Scientist: The target is the putative exodeoxyribonuclease 8 PDDEXK-like domain-containing protein from Liquorilactobacillus.

Target sequence: MIATLEEEPLFQKAYMPGEKEKIVTGEIDGVKWKGKIDSLNLEKRYFCDLKTTADIHKKIWNPEYRQWQNFVQAYGYFTQITLYKELIKQTFGVDCTPFIFAVSKQATPDKMAIKFTSGDDVAELSYAMTELKEKEHHMLAVLNGEEKPTMCGKCDYCRSVKHLTDFVSASAIEVE

Starting minibinder: DEYERMAEELRRLAREFFNSDDDDEASELYDQIKHLMRQLFGDDDADSDDFQIEFADPDGEVAIFFNGRMFILEQ

Predicted starting complex, target first:
């Protein structure tokens, strides 16, 4: 899969020169963060993140927003990108432009180089930071016992930790 | 059970990652955590690379953002 990207001149020019697997840290509204940047080029002020996905063009149902989204939206990559941009700034003092290189798991791999420079992209990044701060406040409230964790109740993890506390009425079983 | 064991291992690795002063060690811990998260929360129809891991303040409980969702790993 990644070998498909390694043949591309754009990947060779942008991704390969960067420093790989760079640890970054920072603090946003009193919460400390630590992450790993796949490829960081401080001299040229950009970073690249490598993503593998089942199908780059597949629309994905996002139950939180009740809409069909592309994989960048649906898997929270706007949030990851806006977070990493800030952590790089706090760690190295440099404002870096983000890129994603994606490759698909299809038998004939698909690929895409993704940028975040349009007005809509910038708005999505800004909204994602606002939403991150809201989630941080929720997390602190949960840790302080003021709110319940946000869980779907139906994913693999939620099912794996679920315990029977009482009987559920047969007619009240939720369907989606 | 196996999920409880994996959750405890995830908590241990996450704390080590957050407290690591060595970038090479931190990078290895990050990869181990990512692998374990895929095992615990992986969607069989989706891609294992759909999972991204972010860590919050280690002074309290460890929290992980996983595919845009927050999970709190309480002790």
């Amino acid at each position: 899969m990644i070998a498909t990207l390694e043949e591309e001149p754009l990947f060779q020019k942008a991704y390969m020169p960067g420093e790989k697997e760079k640890i970054v840290t920072g603090e946003i509204d009193g919460v400390k963060w630590k992450g790993k940047i796949d490829s960081l080029n401080l001299e040229k002020r950009y970073f690249c993140d490598l993503k593998t996905t089942a199908d780059i063009h597949k629309k994905i149902w996002n139950p939180e927003y009740r809409q069909w989204q592309n994989f960048v939206q649906a898997y929270g990559y706007f949030t990851q990108i806006t977070l990493y941009k800030e952590l790089i700034k706090q760690t190295f003092g440099v404002d870096c432009t983000p890129f994603i290189f994606a490759v698909s798991k299809q038998a004939t791999p698909d690929k895409m180089a993704i940028k975040f420079t349009s007005g809509d992209d910038v708005a999505e990044l800004s909204y994602a930071m606002t939403e991150l701060k809201e989630k941080e406040h929720h997390m602190l409230a949960v840790l302080n016992g003021e709110e319940k964790p946000t869980m779907c109740g139906k994913c693999d993890y939620c099912r794996s930790v679920k315990h029977l506390t009482d009987f559920v009425s047969a007619s009240a079983i939720e369907v989606e | 059970d196996e999920y409880e064991r994996m959750a405890e291992e995830l908590r241990r690795l996450a704390r080590e990652f957050f407290n690591s002063d060595d970038d090479d060690e931190a990078s290895e811990l990050y990869d181990q955590i990512k692998h374990l998260m895929r095992q615990l929360f992986g969607d069989d129809d989706a891609d294992s690379d759909d999972f991204q891991i972010e860590f919050a303040d280690p002074d309290g409980e460890v929290a992980i953002f996983f595919n845009g969702r927050m999970f709190i790993l309480e002790q």

Colleague: The structures and effects here are all computed, with each outcome reflecting a predicted interface rather than a measurement.

Scientist: What do F17D in the binder's first helix and F41Q in its second do?

Colleague: The mutant is predicted to bind far worse. F17 rests against target K34 and hydrogen-bonds to it through the backbone, while F41 has no lasting contact. No reliable pose emerges, so neither substitution can be singled out.

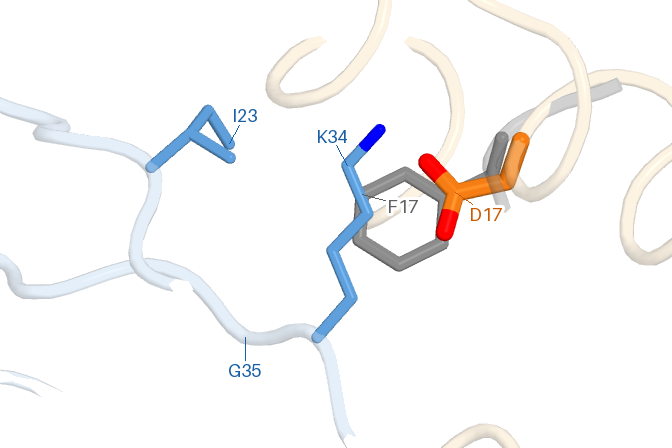
F17D laid onto the earlier pose near target I23, K34 and G35, with old side chains gray, new ones orange and target residues blue. Only one of the repeated predictions is pictured each time, with dashes for its possible hydrogen bonds; the text goes by what most predictions agree on, which may be fewer bonds.

Scientist: And D59E in a loop, with R69K in the third strand?

Colleague: Computed binding is essentially unchanged. Both keep their charge, and neither position steadily touches the target before or after. The starting design stays.

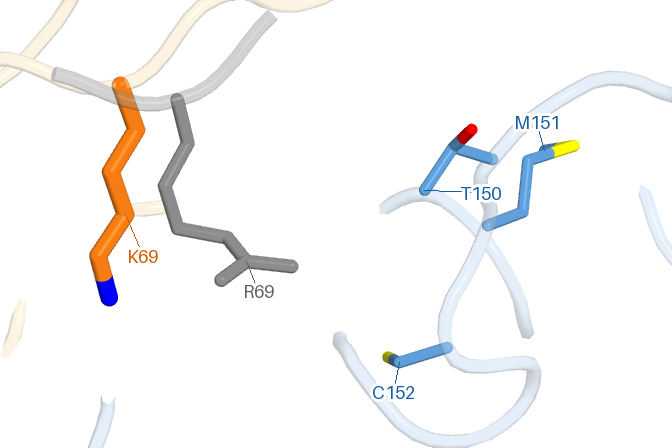
R69K with target T150, M151 and C152.

Scientist: What about S27Y in the second helix?

Colleague: Computed binding falls sharply. The serine hydrogen-bonds to target E21; with tyrosine, the binder has no dependable placement. The ring may be too bulky here.

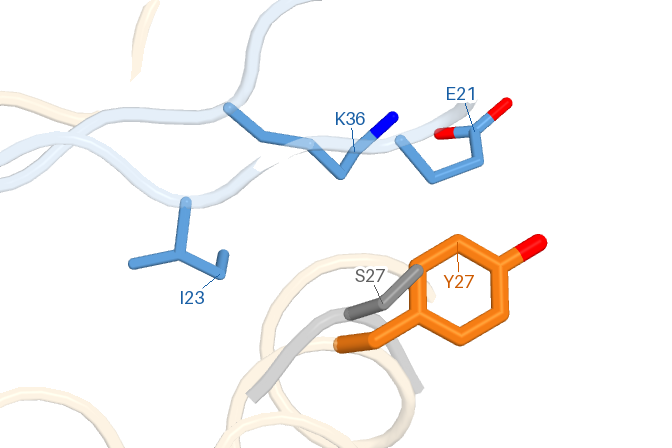
S27Y with target E21, I23 and K36.

Scientist: Suppose S27I comes with F18M in the first helix?

Colleague: That pair is predicted to bind better and becomes the running best. I27 trades the hydrogen bond for packing against target E21 and I23, plausibly suiting a nonpolar patch. As the pose shifts, M18 keeps the phenylalanine's packing on target W33 and K34, but loses K32 and a backbone hydrogen bond.

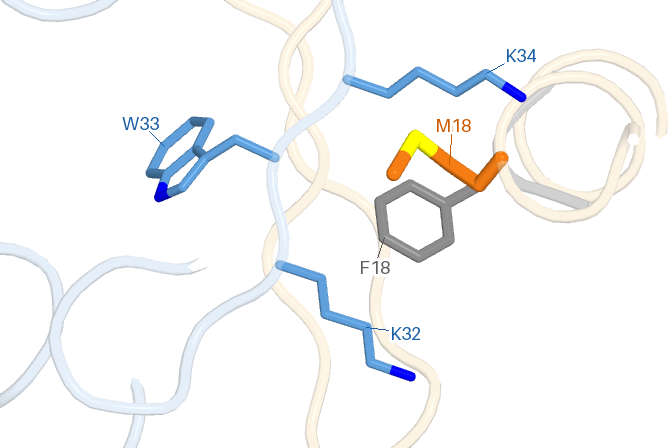
F18M with target K32, W33 and K34.

Scientist: How do E54V in the first strand and N67R in a loop fare?

Colleague: Computed binding goes up, and both carry forward. V54 only grazes target W33, where glutamate packed, but R67 lies against target Y75, which asparagine hardly reached. Arginine's long, flat-ended side chain often suits aromatic rings. Binder F65, G68 and M70 also gain contacts.

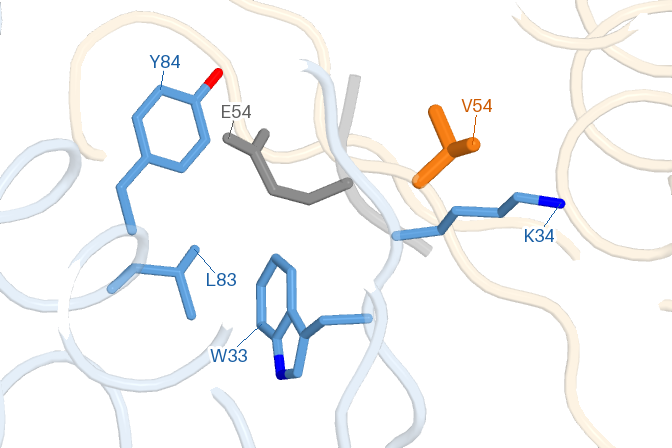
E54V with target W33, K34, L83 and Y84.

Scientist: What about the loop substitutions D45E and F51S?

Colleague: They are predicted to bind worse and are dropped. E45 gains a salt bridge to target K58, and S51 only brushes target Y84, as phenylalanine did. Binder F65 loses target L132, but the contacts offer no clear explanation.

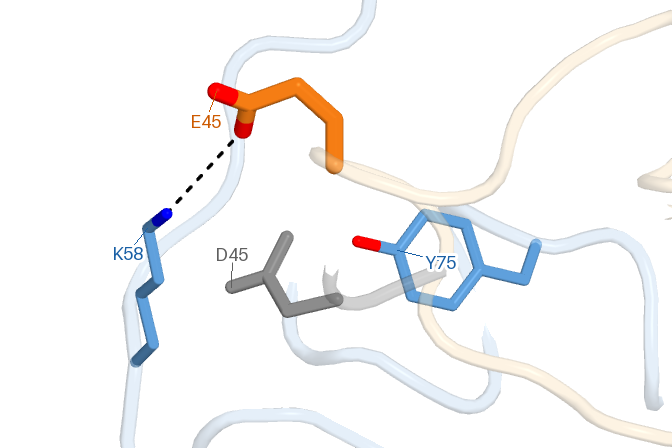
D45E with target K58 and Y75, the old binder laid onto the new pose.

Scientist: And A26Y in the second helix with D47W in the loop?

Colleague: Computed binding drops steeply. Y26 keeps alanine's contact with target I23 and hydrogen-bonds to the target's E21 backbone, but W47 loses aspartate's packing on target Y75. Binder D23 and I27 both leave I23, suggesting that the added bulk displaces the helix.

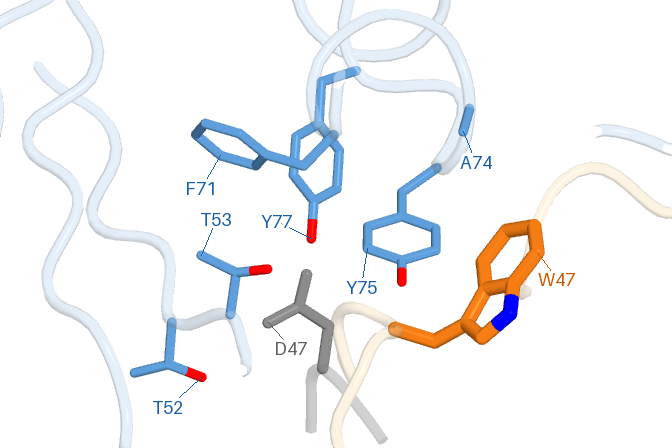
D47W with target T52, T53, F71, A74, Y75 and Y77.

Scientist: What of I27L with I72V in the third strand?

Colleague: Computed binding holds about level, so the running best stands. L27 retains target E21 and I23 and adds K36, while V72 exchanges target M139 and V142 for L143. Similar aliphatic side chains seem tolerated.

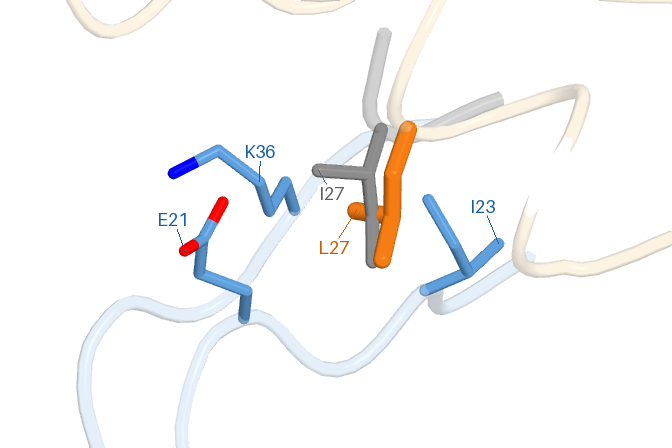
I27L with target E21, I23 and K36.

Scientist: And I27F with R67I?

Colleague: This mutant is predicted to bind much worse. F27 reaches target K36 but abandons I23. I67 still meets target Y75, though neighboring G68 loses its backbone hydrogen bond to target K135. Either substitution could be responsible, but the result echoes tyrosine at 27.

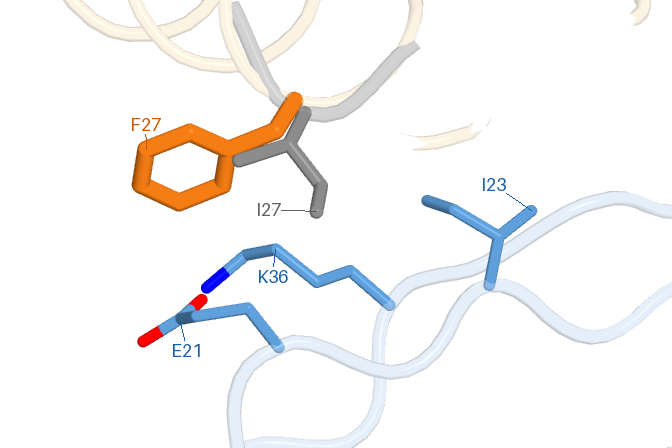
I27F with target E21, I23 and K36.

Scientist: What happens with A46D and R67Y, both in loops?

Colleague: Computed binding goes down. Position 46 remains marginal, and Y67 packs against target Y75 as arginine does. Binder F65 loses target T79 and M70 loses target W33, so touching Y75 may not suffice to seat the nearby strands.

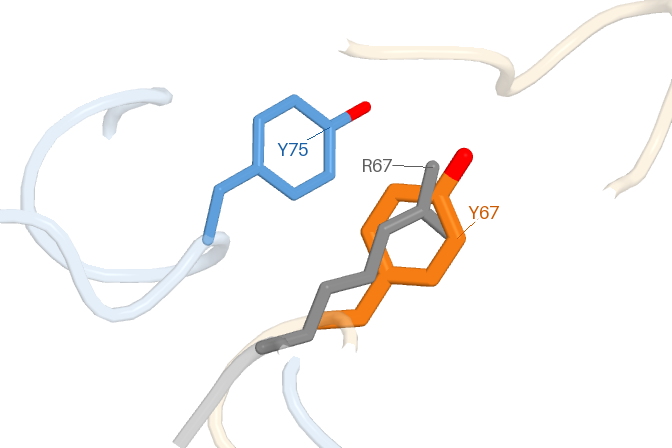
R67Y with target Y75.

Scientist: How about I53V, F55L and A56M along the first strand?

Colleague: Together they are predicted to bind better, giving a new running best. V53, where isoleucine made only glancing contact, pairs backbones with target K34. L55 does likewise with target K32, giving up phenylalanine's packing on target V31 and M139. M56 covers those two plus L140 and L143, where alanine had no steady contact. Strand pairing and hydrophobic coverage may both contribute.

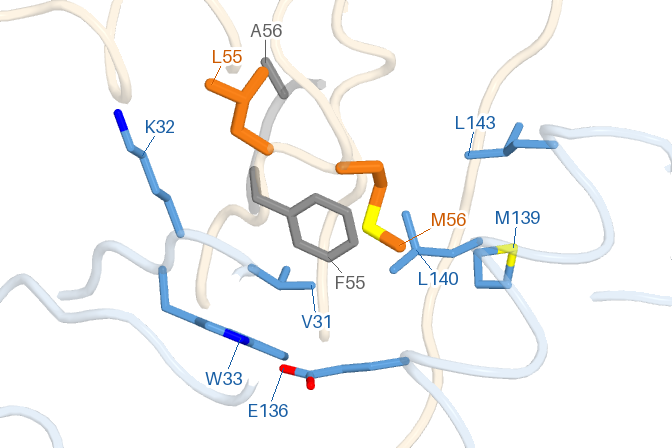
F55L and A56M with target V31, K32, W33, E136, M139, L140 and L143.

Scientist: What does F51S do alone on this design?

Colleague: Computed binding rises, and the serine is kept. Where phenylalanine skimmed the surface, S51 hydrogen-bonds to target K51, Q80 and Y84, and binder V53 settles against target W33, L83 and Y84. A small hydroxyl seems to fit this polar spot. Its earlier showing may reflect the accompanying D45E or the different first strand.

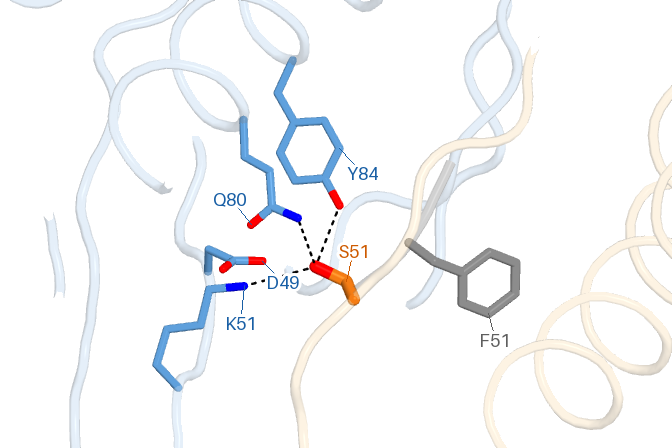
F51S with target D49, K51, Q80 and Y84.

Scientist: And D23K in the second helix with S51M?

Colleague: Predicted binding is far worse. M51 loses the serine's hydrogen bonds, and V53 loses its packing. Binder K23 gives up aspartate's contact with target I23 and sits near target K22, where like charges probably repel.

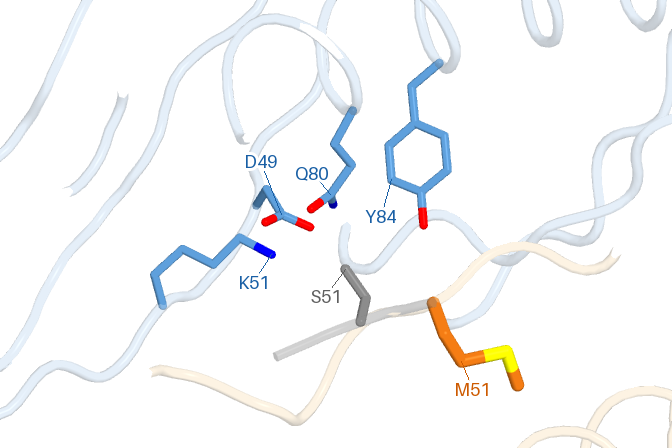
S51M with target D49, K51, Q80 and Y84.

Scientist: What about D45F, D49A and S51W in that loop?

Colleague: Computed binding plunges. None of the new residues holds a contact, whereas binder D49 rested on target T52 and S51 made hydrogen bonds. V53 comes loose again, consistent with larger residues at 51 hindering its seating.

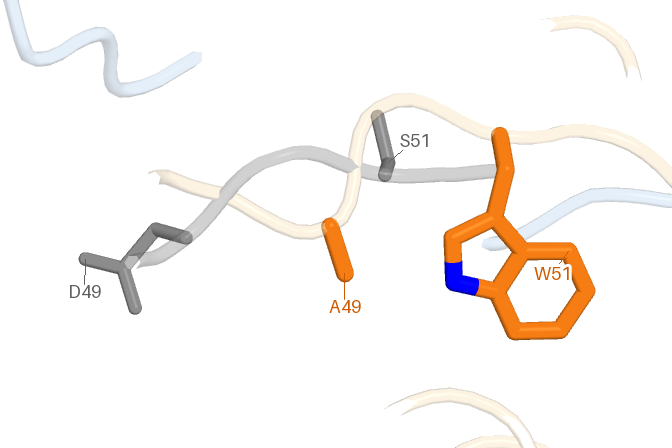
S51W and D49A, with the old binder laid onto the new pose.

Scientist: How do F41M and L55I compare?

Colleague: The pair is predicted to bind worse. M41 just grazes target D156, where phenylalanine had no lasting contact. I55 meets target V31, W33 and M139, as leucine does in the running best, so the contacts leave the decline unexplained.

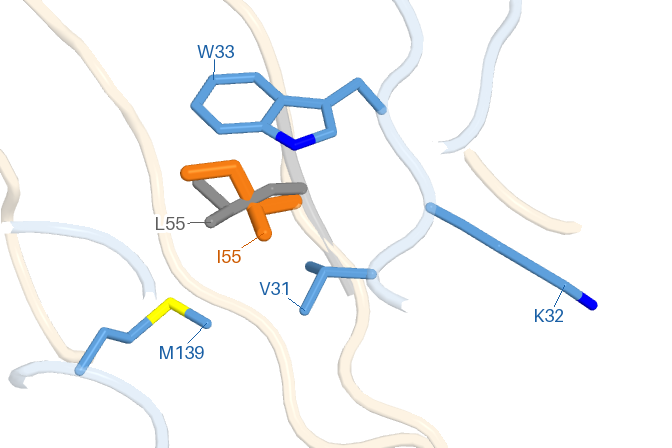
L55I with target V31, K32, W33 and M139.

Scientist: And A26S, Q52F, E61N and M70W, spread across helix, loop and strands?

Colleague: Computed binding goes up, and all four carry forward. S26 keeps target I23 and adds a hydrogen bond to target K34. W70 retains methionine's contacts with target W33, K135, E136 and M139, adding L132 and a backbone hydrogen bond to S160. Position 52 stays peripheral, and N61 loosens glutamate's contact with target L143. The broad indole may fill its site better, though no mutant isolates it.

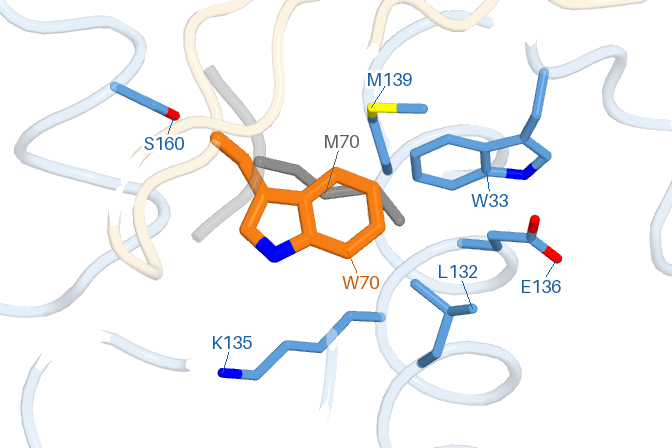
M70W with target W33, L132, K135, E136, M139 and S160.

Scientist: What about Y30I in the second helix, with L55R, P58T and N61D around the first two strands?

Colleague: That mutant is predicted to bind far worse. I30 still meets target K36, and positions 58 and 61 remain marginal. R55 loses leucine's contact with target M139 and brings charge to a hydrophobic patch, a plausible cost. The pose shifts, and binder S51 loses its hydrogen bond to target Y84.

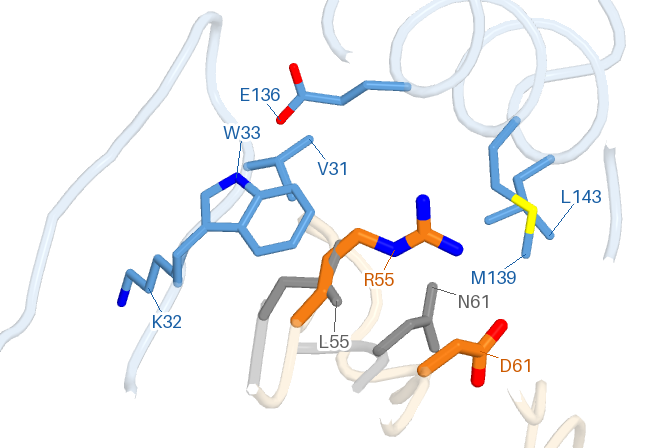
L55R and N61D with target V31, K32, W33, E136, M139 and L143.

Scientist: Which design is best overall?

Colleague: The one completed by A26S, Q52F, E61N and M70W, which has a confident modelled interface and is predicted to bind far better than the start.

Its sequence: DEYERMAEELRRLAREFMNSDDDDESIELYDQIKHLMRQLFGDDDADSDDSFVVLMDPDGNVAIFFRGRWFILEQ

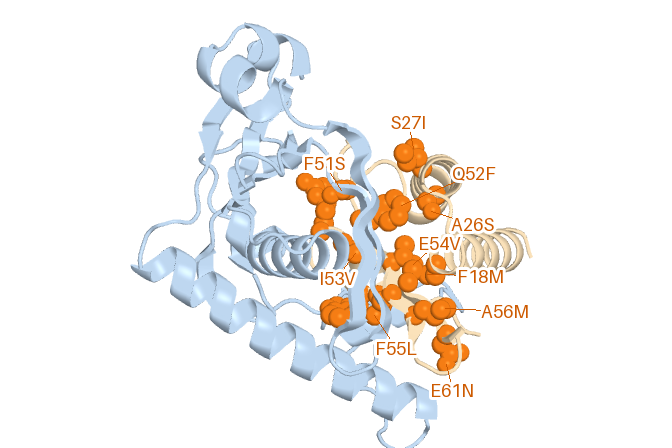
The final complex, target pale blue and binder pale orange, with side chains that differ from the start as orange spheres.

Scientist: What does this target want from a binder?

Colleague: The predictions favor a strand pairing with the backbone of target K32 and K34, through binder 56 and 54 in the final model. Around it, they favor hydrophobic V53, L55, F65, W70 and I72, covering the region around target W33 and M139. Binder F17 and M18 flank target K34, an isoleucine or leucine at 27 lies against target I23, and R67 meets target Y75. A small serine at 51 supplies hydrogen bonds to target Q80 and Y84.

They disfavor aromatic rings at 27, most directly tyrosine. With less certainty, since the substitutions come in groups, they also argue against bulk at 26, 47 or 51, negative charge at 17, positive charge at 23 or 55, and replacing the arginine at 67.